# Mutations in a minibinder against a Brachionus autophagy-related protein

Target, an autophagy-related protein from Brachionus (possibly a single domain): MRIEYKEKNSLEKRLRDSQELLKKYPDRVPIVLEKRKNRSWNPFHHETNGLIELKNNKFLAPKDLTVGQFFHIVRKNLNLRPDEALYFFINNKMPLLTASLGSIYREEHDQDQFLYVLYSQEETFG

Starting minibinder, 89 residues: MESEEEEESDEILMDIIMARLNGWLLLVDAYEENKEKALAELADIYNDFLEFKKEGKLSEETEKEILEAFEDLKDVSPEVREFIEKIMQ

Computed backbone of the complex, before any changes:
Amino acid sequence: MRIEYKEKNSLEKRLRDSQELLKKYPDRVPIVLEKRKNRSWNPFHHETNGLIELKNNKFLAPKDLTVGQFFHIVRKNLNLRPDEALYFFINNKMPLLTASLGSIYREEHDQDQFLYVLYSQEETFG
Amino acid sequence: MESEEEEESDEILMDIIMARLNGWLLLVDAYEENKEKALAELADIYNDFLEFKKEGKLSEETEKEILEAFEDLKDVSPEVREFIEKIMQ
């Protein structure tokens, strides 16, 4: 799974970023939110999906926020209509909506101590 | 001994400030009952930005982008606008 933040930034930089955040905000979950890259490179795709990439994709979220609450807020920020699908992927799995971000973080954070969340309008089981 | 770690510091500090602002913006609706706490957090983010600026760690372009992000937050509500105007004076 391609994660742009990891491709553009060394592990040392990513660790410095996350550890600075966690030192100051121990009750928060540092999240990198990215659009899941599929193999489609259609240059007209930016409007047909209704999804845009967020300008800045790092978040500090409360540990007791559920995945479902975070999901709802992300849908709102992407201006998705109620009939438009959105899927989250964490480590190639769709997370349980009832799980807290704190519990997901403890089990699924990266070695750089960020939680990577990918979003897509396409449900891909593979 | 004294190597200038230059532009990596600038980019890292910008990412940190923006992640805090994104987190704040994402949660401002969720903290409706604790508006004082939310506004205090916004002020704390601005103070960290000022500290980075004072230390000379930010490029002119990065300072401009961060200030524009704070300007954009003025549109969240009249209360937030008034608060941002107060802390940025």

The target site comprised helical residues R16, D17, E20, L21, K24, F70, I73, K76 and N77, strand residues R28 and K58 to P62, and loop residues Y25, N56 and L65. All structures and binding effects were predicted computationally, and none was measured. Mutations refer to the binder, and each candidate was compared with the parent sequence, the best design up to that point.

## Y31K/D48E

Y31 lay in a loop and D48 in helix 2. Their contacts were unknown because the starting design could not be placed reliably. Predicted affinity increased greatly, and this candidate became the parent sequence. K31 formed a salt bridge with target D64 and lay against L65, while E48 paired with target K24 and hydrogen-bonded to Y25. Either charge pair, or both, may have helped position the binder.

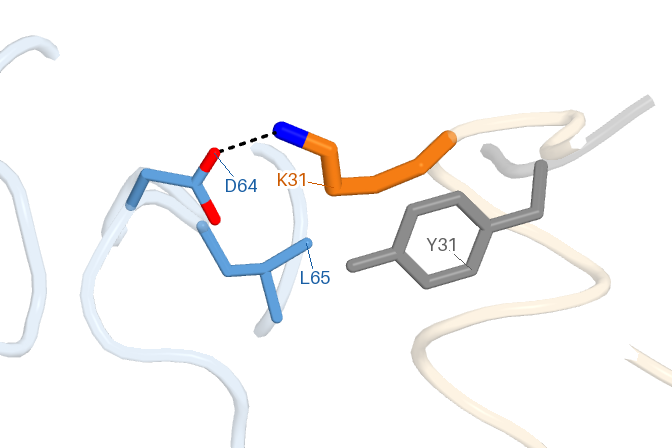
Y31K with target D64 and L65, the old binder overlaid on the new pose (old side chain gray, new orange, target residues blue). Each close-up shows one of several predicted models, with close polar atoms joined by dashes; the text goes by what most predictions agree on, which may be fewer bonds.

## D15E/L26F

In helix 1, D15 formed a salt bridge with target K58, close to the like-charged D17. L26 rested on target F59, A61, L65, F70 and I73. The candidate was expected to be a much weaker binder and lacked a reliable pose. The longer acid may have disturbed the charge pairing, or the ring may have fitted the hydrophobic patch poorly.

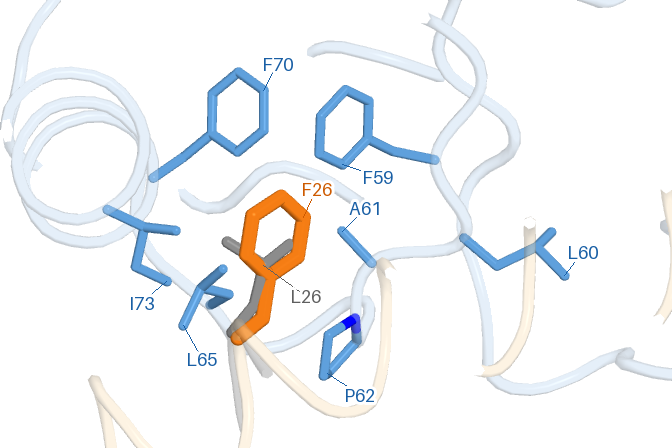
L26F with target F59 to P62, L65, F70 and I73.

## I16M/L26F

L26F was next combined with a mutation at I16, which contacted target L21 and K24. Predicted affinity was far lower. M16 lay against target E20, K24 and Y25, while F26 retained only F59 and I73. Binder R20, D29 and A30 also lost contacts. Two declines involving L26F suggested that leucine fitted better here, although neither isolated it.

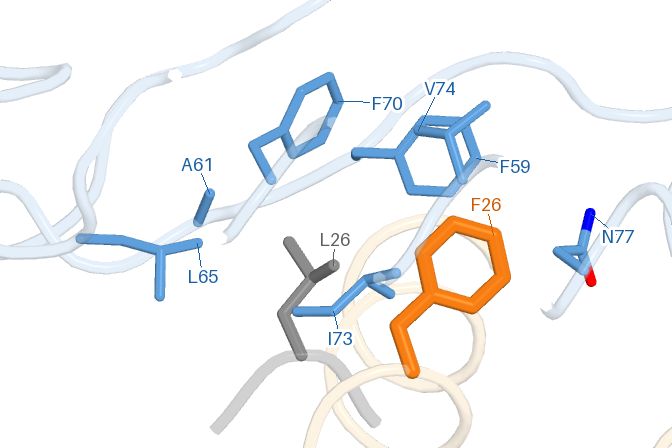
L26F with target F59, A61, L65, F70 and I73.

## D15N/R20H/L27F

These helix 1 mutations replaced D15, the partner of target K58; R20, which lay against and hydrogen-bonded to target Y25; and L27, which contacted target P62. The candidate scored far below the parent sequence in predicted affinity. No dependable pose emerged. Loss of the D15 charge was one possible cause among the three changes.

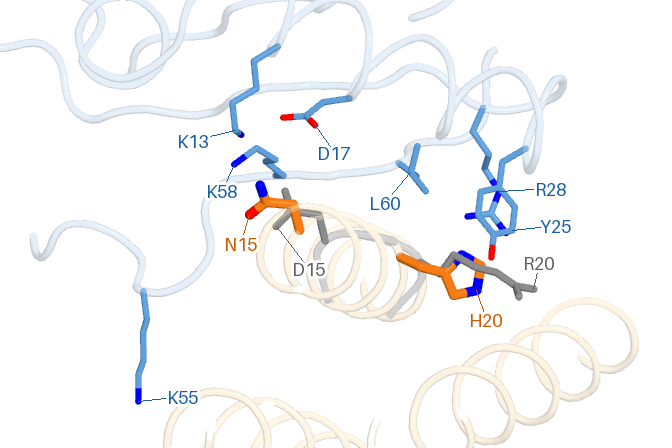
D15N and R20H with target D17, Y25, K58 and L60.

## G23S/A30L

G23 grazed target F59, L60 and P62, and A30 sat against target Q69 and I73. Enlarging both sharply decreased predicted affinity. S23 contacted target L60 and hydrogen-bonded to its backbone, but L30 only brushed L65 and Q69. Binder L26 lost target F59, and binder K31 lost its salt bridge. The added bulk may have kept helix 1 from seating closely.

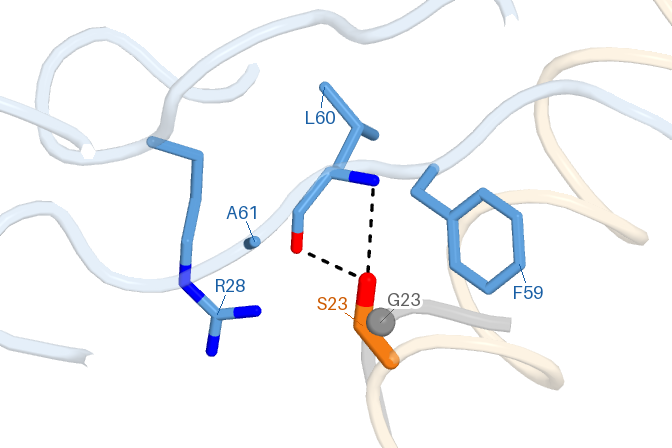
G23S with target R28, F59, L60 and A61.

## A30G/K31Q

A30 contacted target Q69 and I73, and K31 engaged target D64 and L65. Predicted affinity was lower with this pair. G30 and Q31 made only glancing contact with target I73 and L65, respectively, and binder E8 lost its salt bridge to target R16. Removing a methyl group and a charge probably weakened the attachment of this end of the helix.

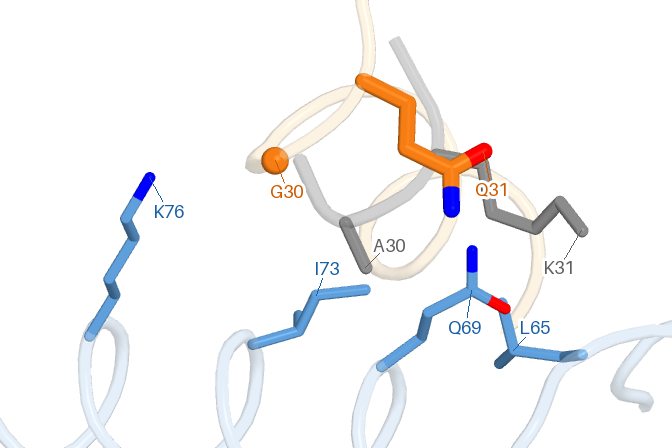
A30G and K31Q with target L65, Q69, I73 and K76, the old binder overlaid on the new pose.

## A19T/R20H/L27F

A19 lay along target K58, F59 and L60, sharing a backbone hydrogen bond with L60. R20 engaged target Y25, and L27 touched only target P62. This candidate was expected to be a stronger binder and became the parent sequence.

The pose shifted. T19 kept the alanine's contacts and added target L21, H20 kept target Y25 and added L60, and F27 spread across target F59, A61, P62, L65, F70 and I73. Binder E11, I12 and N22 gained contacts, whereas D15, I16 and M18 lost some. Fuller coverage of the hydrophobic surface was a plausible reason. R20H/L27F had fared poorly alongside D15N, so the difference lay in retaining D15, adding T19, or both.

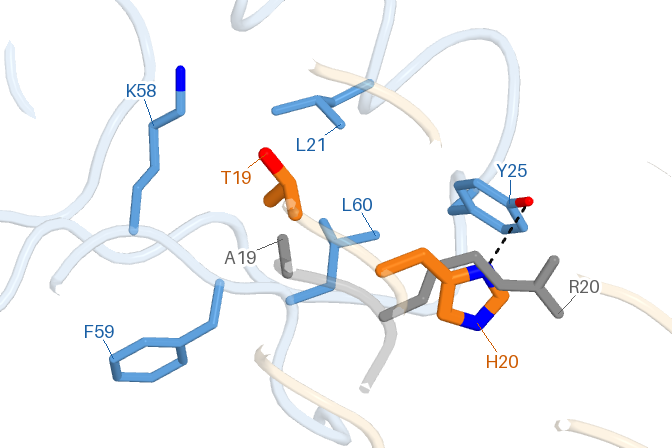
A19T and R20H with target L21, Y25, K58, F59 and L60.

## T19L/N22L

T19 contacted target L21 and K58 to L60. N22 lay against target N56 and F59, hydrogen-bonding to N56 and the K58 backbone. With two leucines, predicted affinity fell steeply and the binder could not be placed with confidence. Leucine cannot make the side-chain hydrogen bonds of N22 and may have been too large at position 19.

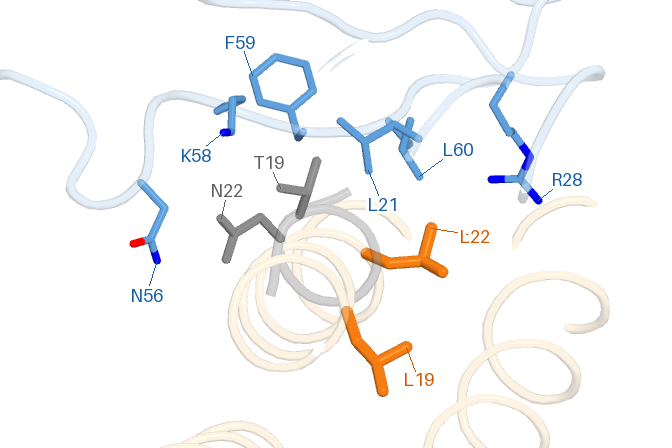
T19L and N22L overlaid on the earlier pose, with target L21, N56 and K58 to L60.

## E11D/H20V

E11 formed salt bridges with target K13 and R16, while H20 hydrogen-bonded to target Y25 and contacted L60. The candidate scored well below the parent sequence in predicted affinity, and its pose was uncertain. Aspartate may have been too short for the basic residues, and valine lacked the hydrogen-bonding ability shared by arginine and histidine.

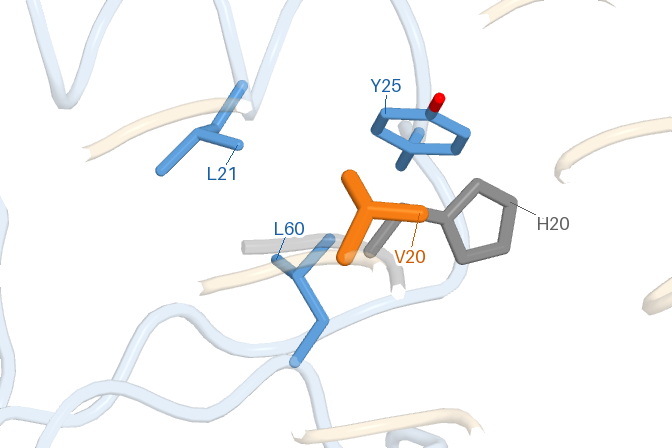
H20V with target L21, Y25 and L60.

## N22F/E41D

N22 hydrogen-bonded to target N56 and the K58 backbone, and E41 in helix 2 paired with target R28. A much weaker binder was predicted, with no reliable placement. Like leucine, phenylalanine removed the polar group at position 22, although the shorter acid at position 41 could also have been responsible.

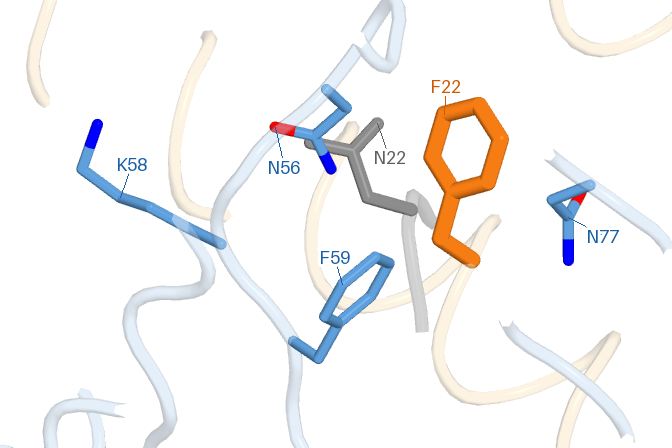
N22F with target N56, K58, F59 and N77.

## F27E/K31L

F27 covered the hydrophobic patch around target F59 and F70, while K31 now sat near the like-charged target R28. Predicted affinity decreased substantially. E27 formed a salt bridge with target R28 but kept only P62 from the patch. L31 had no persistent contact, and binder E11 lost target R16. The new charge pair probably could not compensate for the lost aromatic packing.

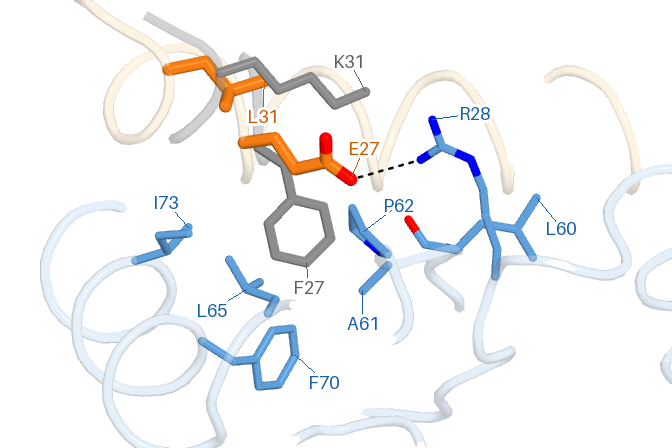
F27E and K31L with target R28, P62, L65, F70 and I73.

## E11R/E41I

Both glutamates faced basic target residues: K13 and R16 for E11, and R28 for E41. Predicted affinity was much lower, and no trustworthy pose was obtained. Reversing one charge and removing the other eliminated both pairings, and R11 would probably have been repelled by its surroundings.

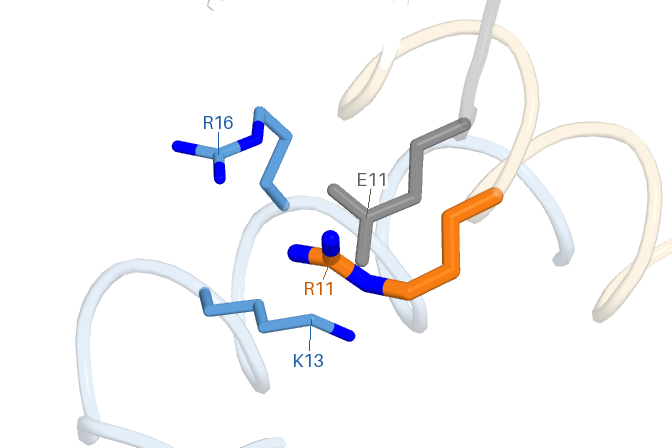
E11R with target K13 and R16.

## E7K/K31M

E7 in helix 1 had no lasting target contact, and K31 lay near target R28. The candidate scored above the parent sequence in predicted affinity and replaced it. Neither new residue contacted the target consistently, so direct contacts did not explain the gain. Relief of repulsion from target R28 may have contributed. K31L had also removed that charge, but in the company of F27E.

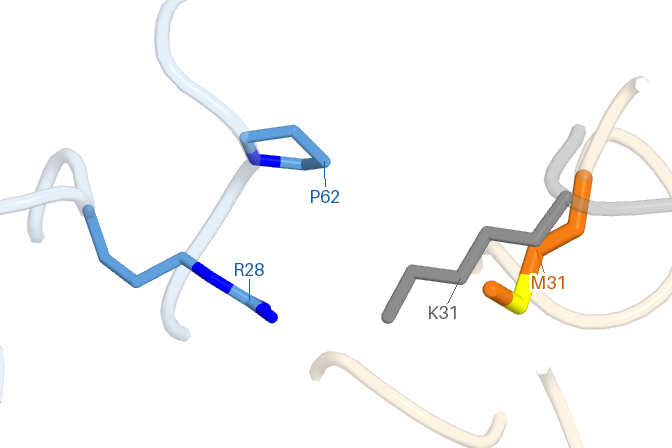
K31M with target R28 and P62.

## F27Y/E48Y

F27 occupied the hydrophobic patch, and E48 paired with target K24 and hydrogen-bonded to Y25. The double tyrosine candidate was expected to be a far weaker binder, and its position was unresolved. A hydroxyl may have been poorly tolerated in the nonpolar patch, and Y48 could not preserve the salt bridge.

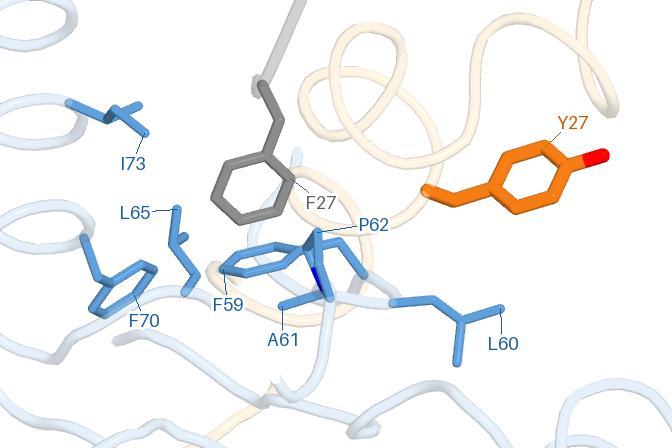
F27Y overlaid on the earlier pose, with target F59 to P62, L65, F70 and I73.

## D15N/A30V

D15 paired with target K58 near D17, and A30 touched target I73. Predicted affinity decreased. N15 hydrogen-bonded to target K58 and the D17 backbone and contacted D17 and L21, while V30 kept target I73. The salt bridge may have been worth more than these neutral contacts, despite the nearby acid.

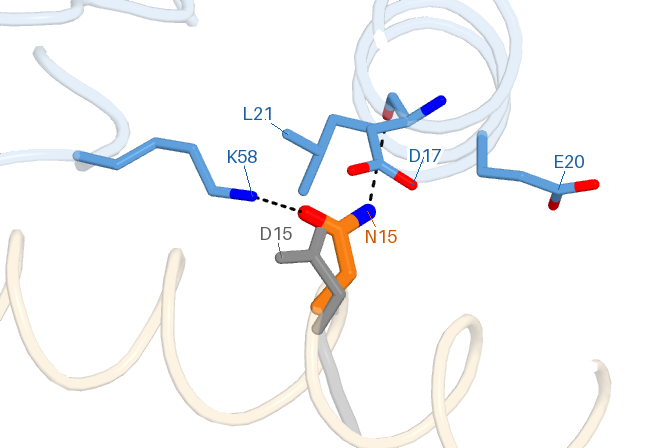
D15N with target D17, E20, L21 and K58.

## M14K/D15N

M14 in helix 1 made no regular target contact, whereas D15 paired with target K58. This candidate scored below the parent sequence in predicted affinity. K14 likewise found no partner, and N15 hydrogen-bonded to target K58 and the D17 backbone. Binder T19 lost its packing and backbone hydrogen bond with target L60, suggesting a loosened central contact.

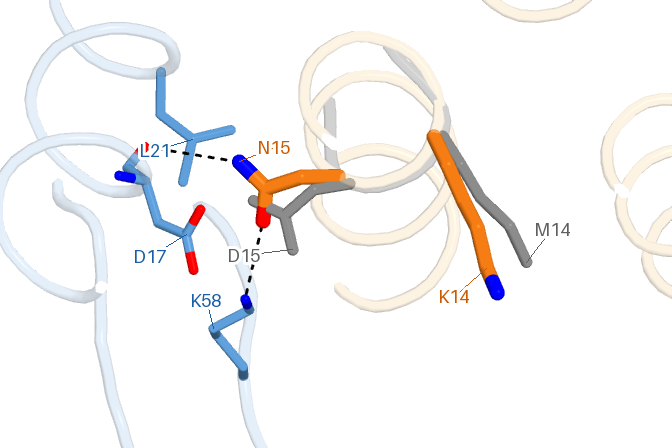
D15N and M14K with target D17, L21 and K58.

## D15N/L25A

Replacement of D15, the partner of target K58, was combined with truncation of L25, a helix 1 residue that skimmed target N56. Predicted affinity was considerably lower. N15 again exchanged the salt bridge for hydrogen bonds, and A25 made no steady contact. Binder E8 and I12 both lost target R16, so the start of helix 1 may have been less well held.

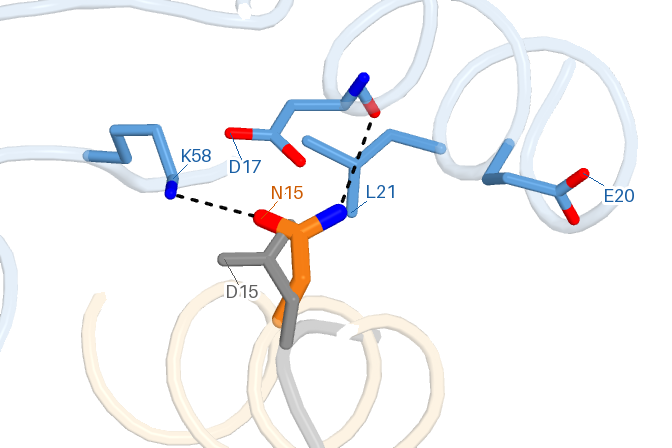
D15N with target D17, E20, L21 and K58.

## D15N/F49Y

D15 paired with target K58, and F49 in helix 2 had no sustained target contact. The candidate was expected to be a much weaker binder. N15 formed the same hydrogen bonds as before, Y49 gained no partner, and binder I12 lost target R16. Every candidate carrying D15N had declined, which pointed to the lost charge, although the mutation was never tested alone.

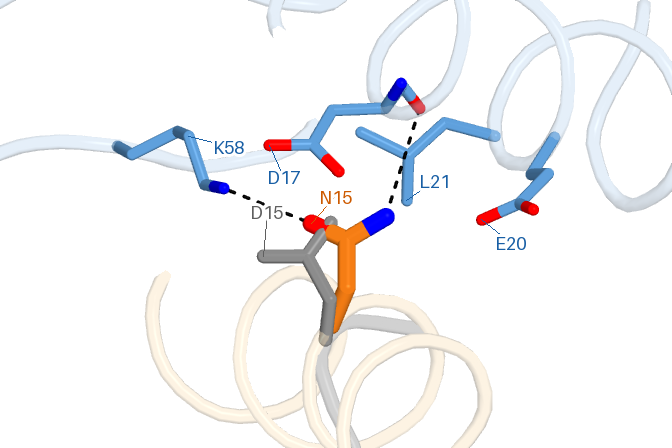
D15N with target D17, E20, L21 and K58.

## Final design and target preferences

The best design was the E7K/K31M candidate, which differed from the start by E7K/A19T/R20H/L27F/Y31M/D48E. Its predicted affinity was far higher than that of the starting design, and its interface was modelled with confidence.

Final sequence: MESEEEKESDEILMDIIMTHLNGWLLFVDAMEENKEKALAELADIYNEFLEFKKEGKLSEETEKEILEAFEDLKDVSPEVREFIEKIMQ

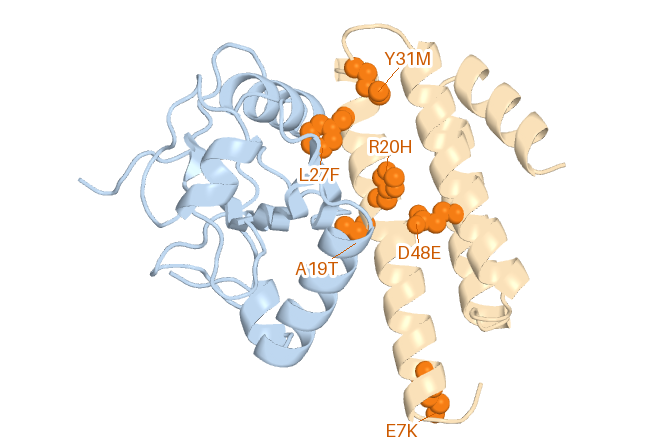
The final complex, with the target pale blue, the binder pale orange and side chains differing from the start as orange spheres.

The predictions favored a helix 1 with a hydrophobic end and a closely fitted polar middle. Binder F27 covered target F59, A61, P62, L65, F70 and I73, supported by binder L26 and A30. In the middle, binder T19 lay along the target strand and shared a backbone hydrogen bond with L60. Binder H20 and N22 supplied side-chain hydrogen bonds to target Y25 and the K58 backbone, respectively.

Acidic binder residues were favored opposite the target's basic groups: E8 and E11 at R16, D15 at K58, E41 at R28 and E48 at K24. In the final pose, binder position 31 did not need a charge.

Because mutations always came in combination, individual preferences remained inferences. The predictions argued against neutralizing, reversing or resizing the tested acids in the final interface, and against nonpolar residues at binder positions 20 and 22. They also disfavored added polarity at position 27 and side chains larger than T19, G23, L26 and A30.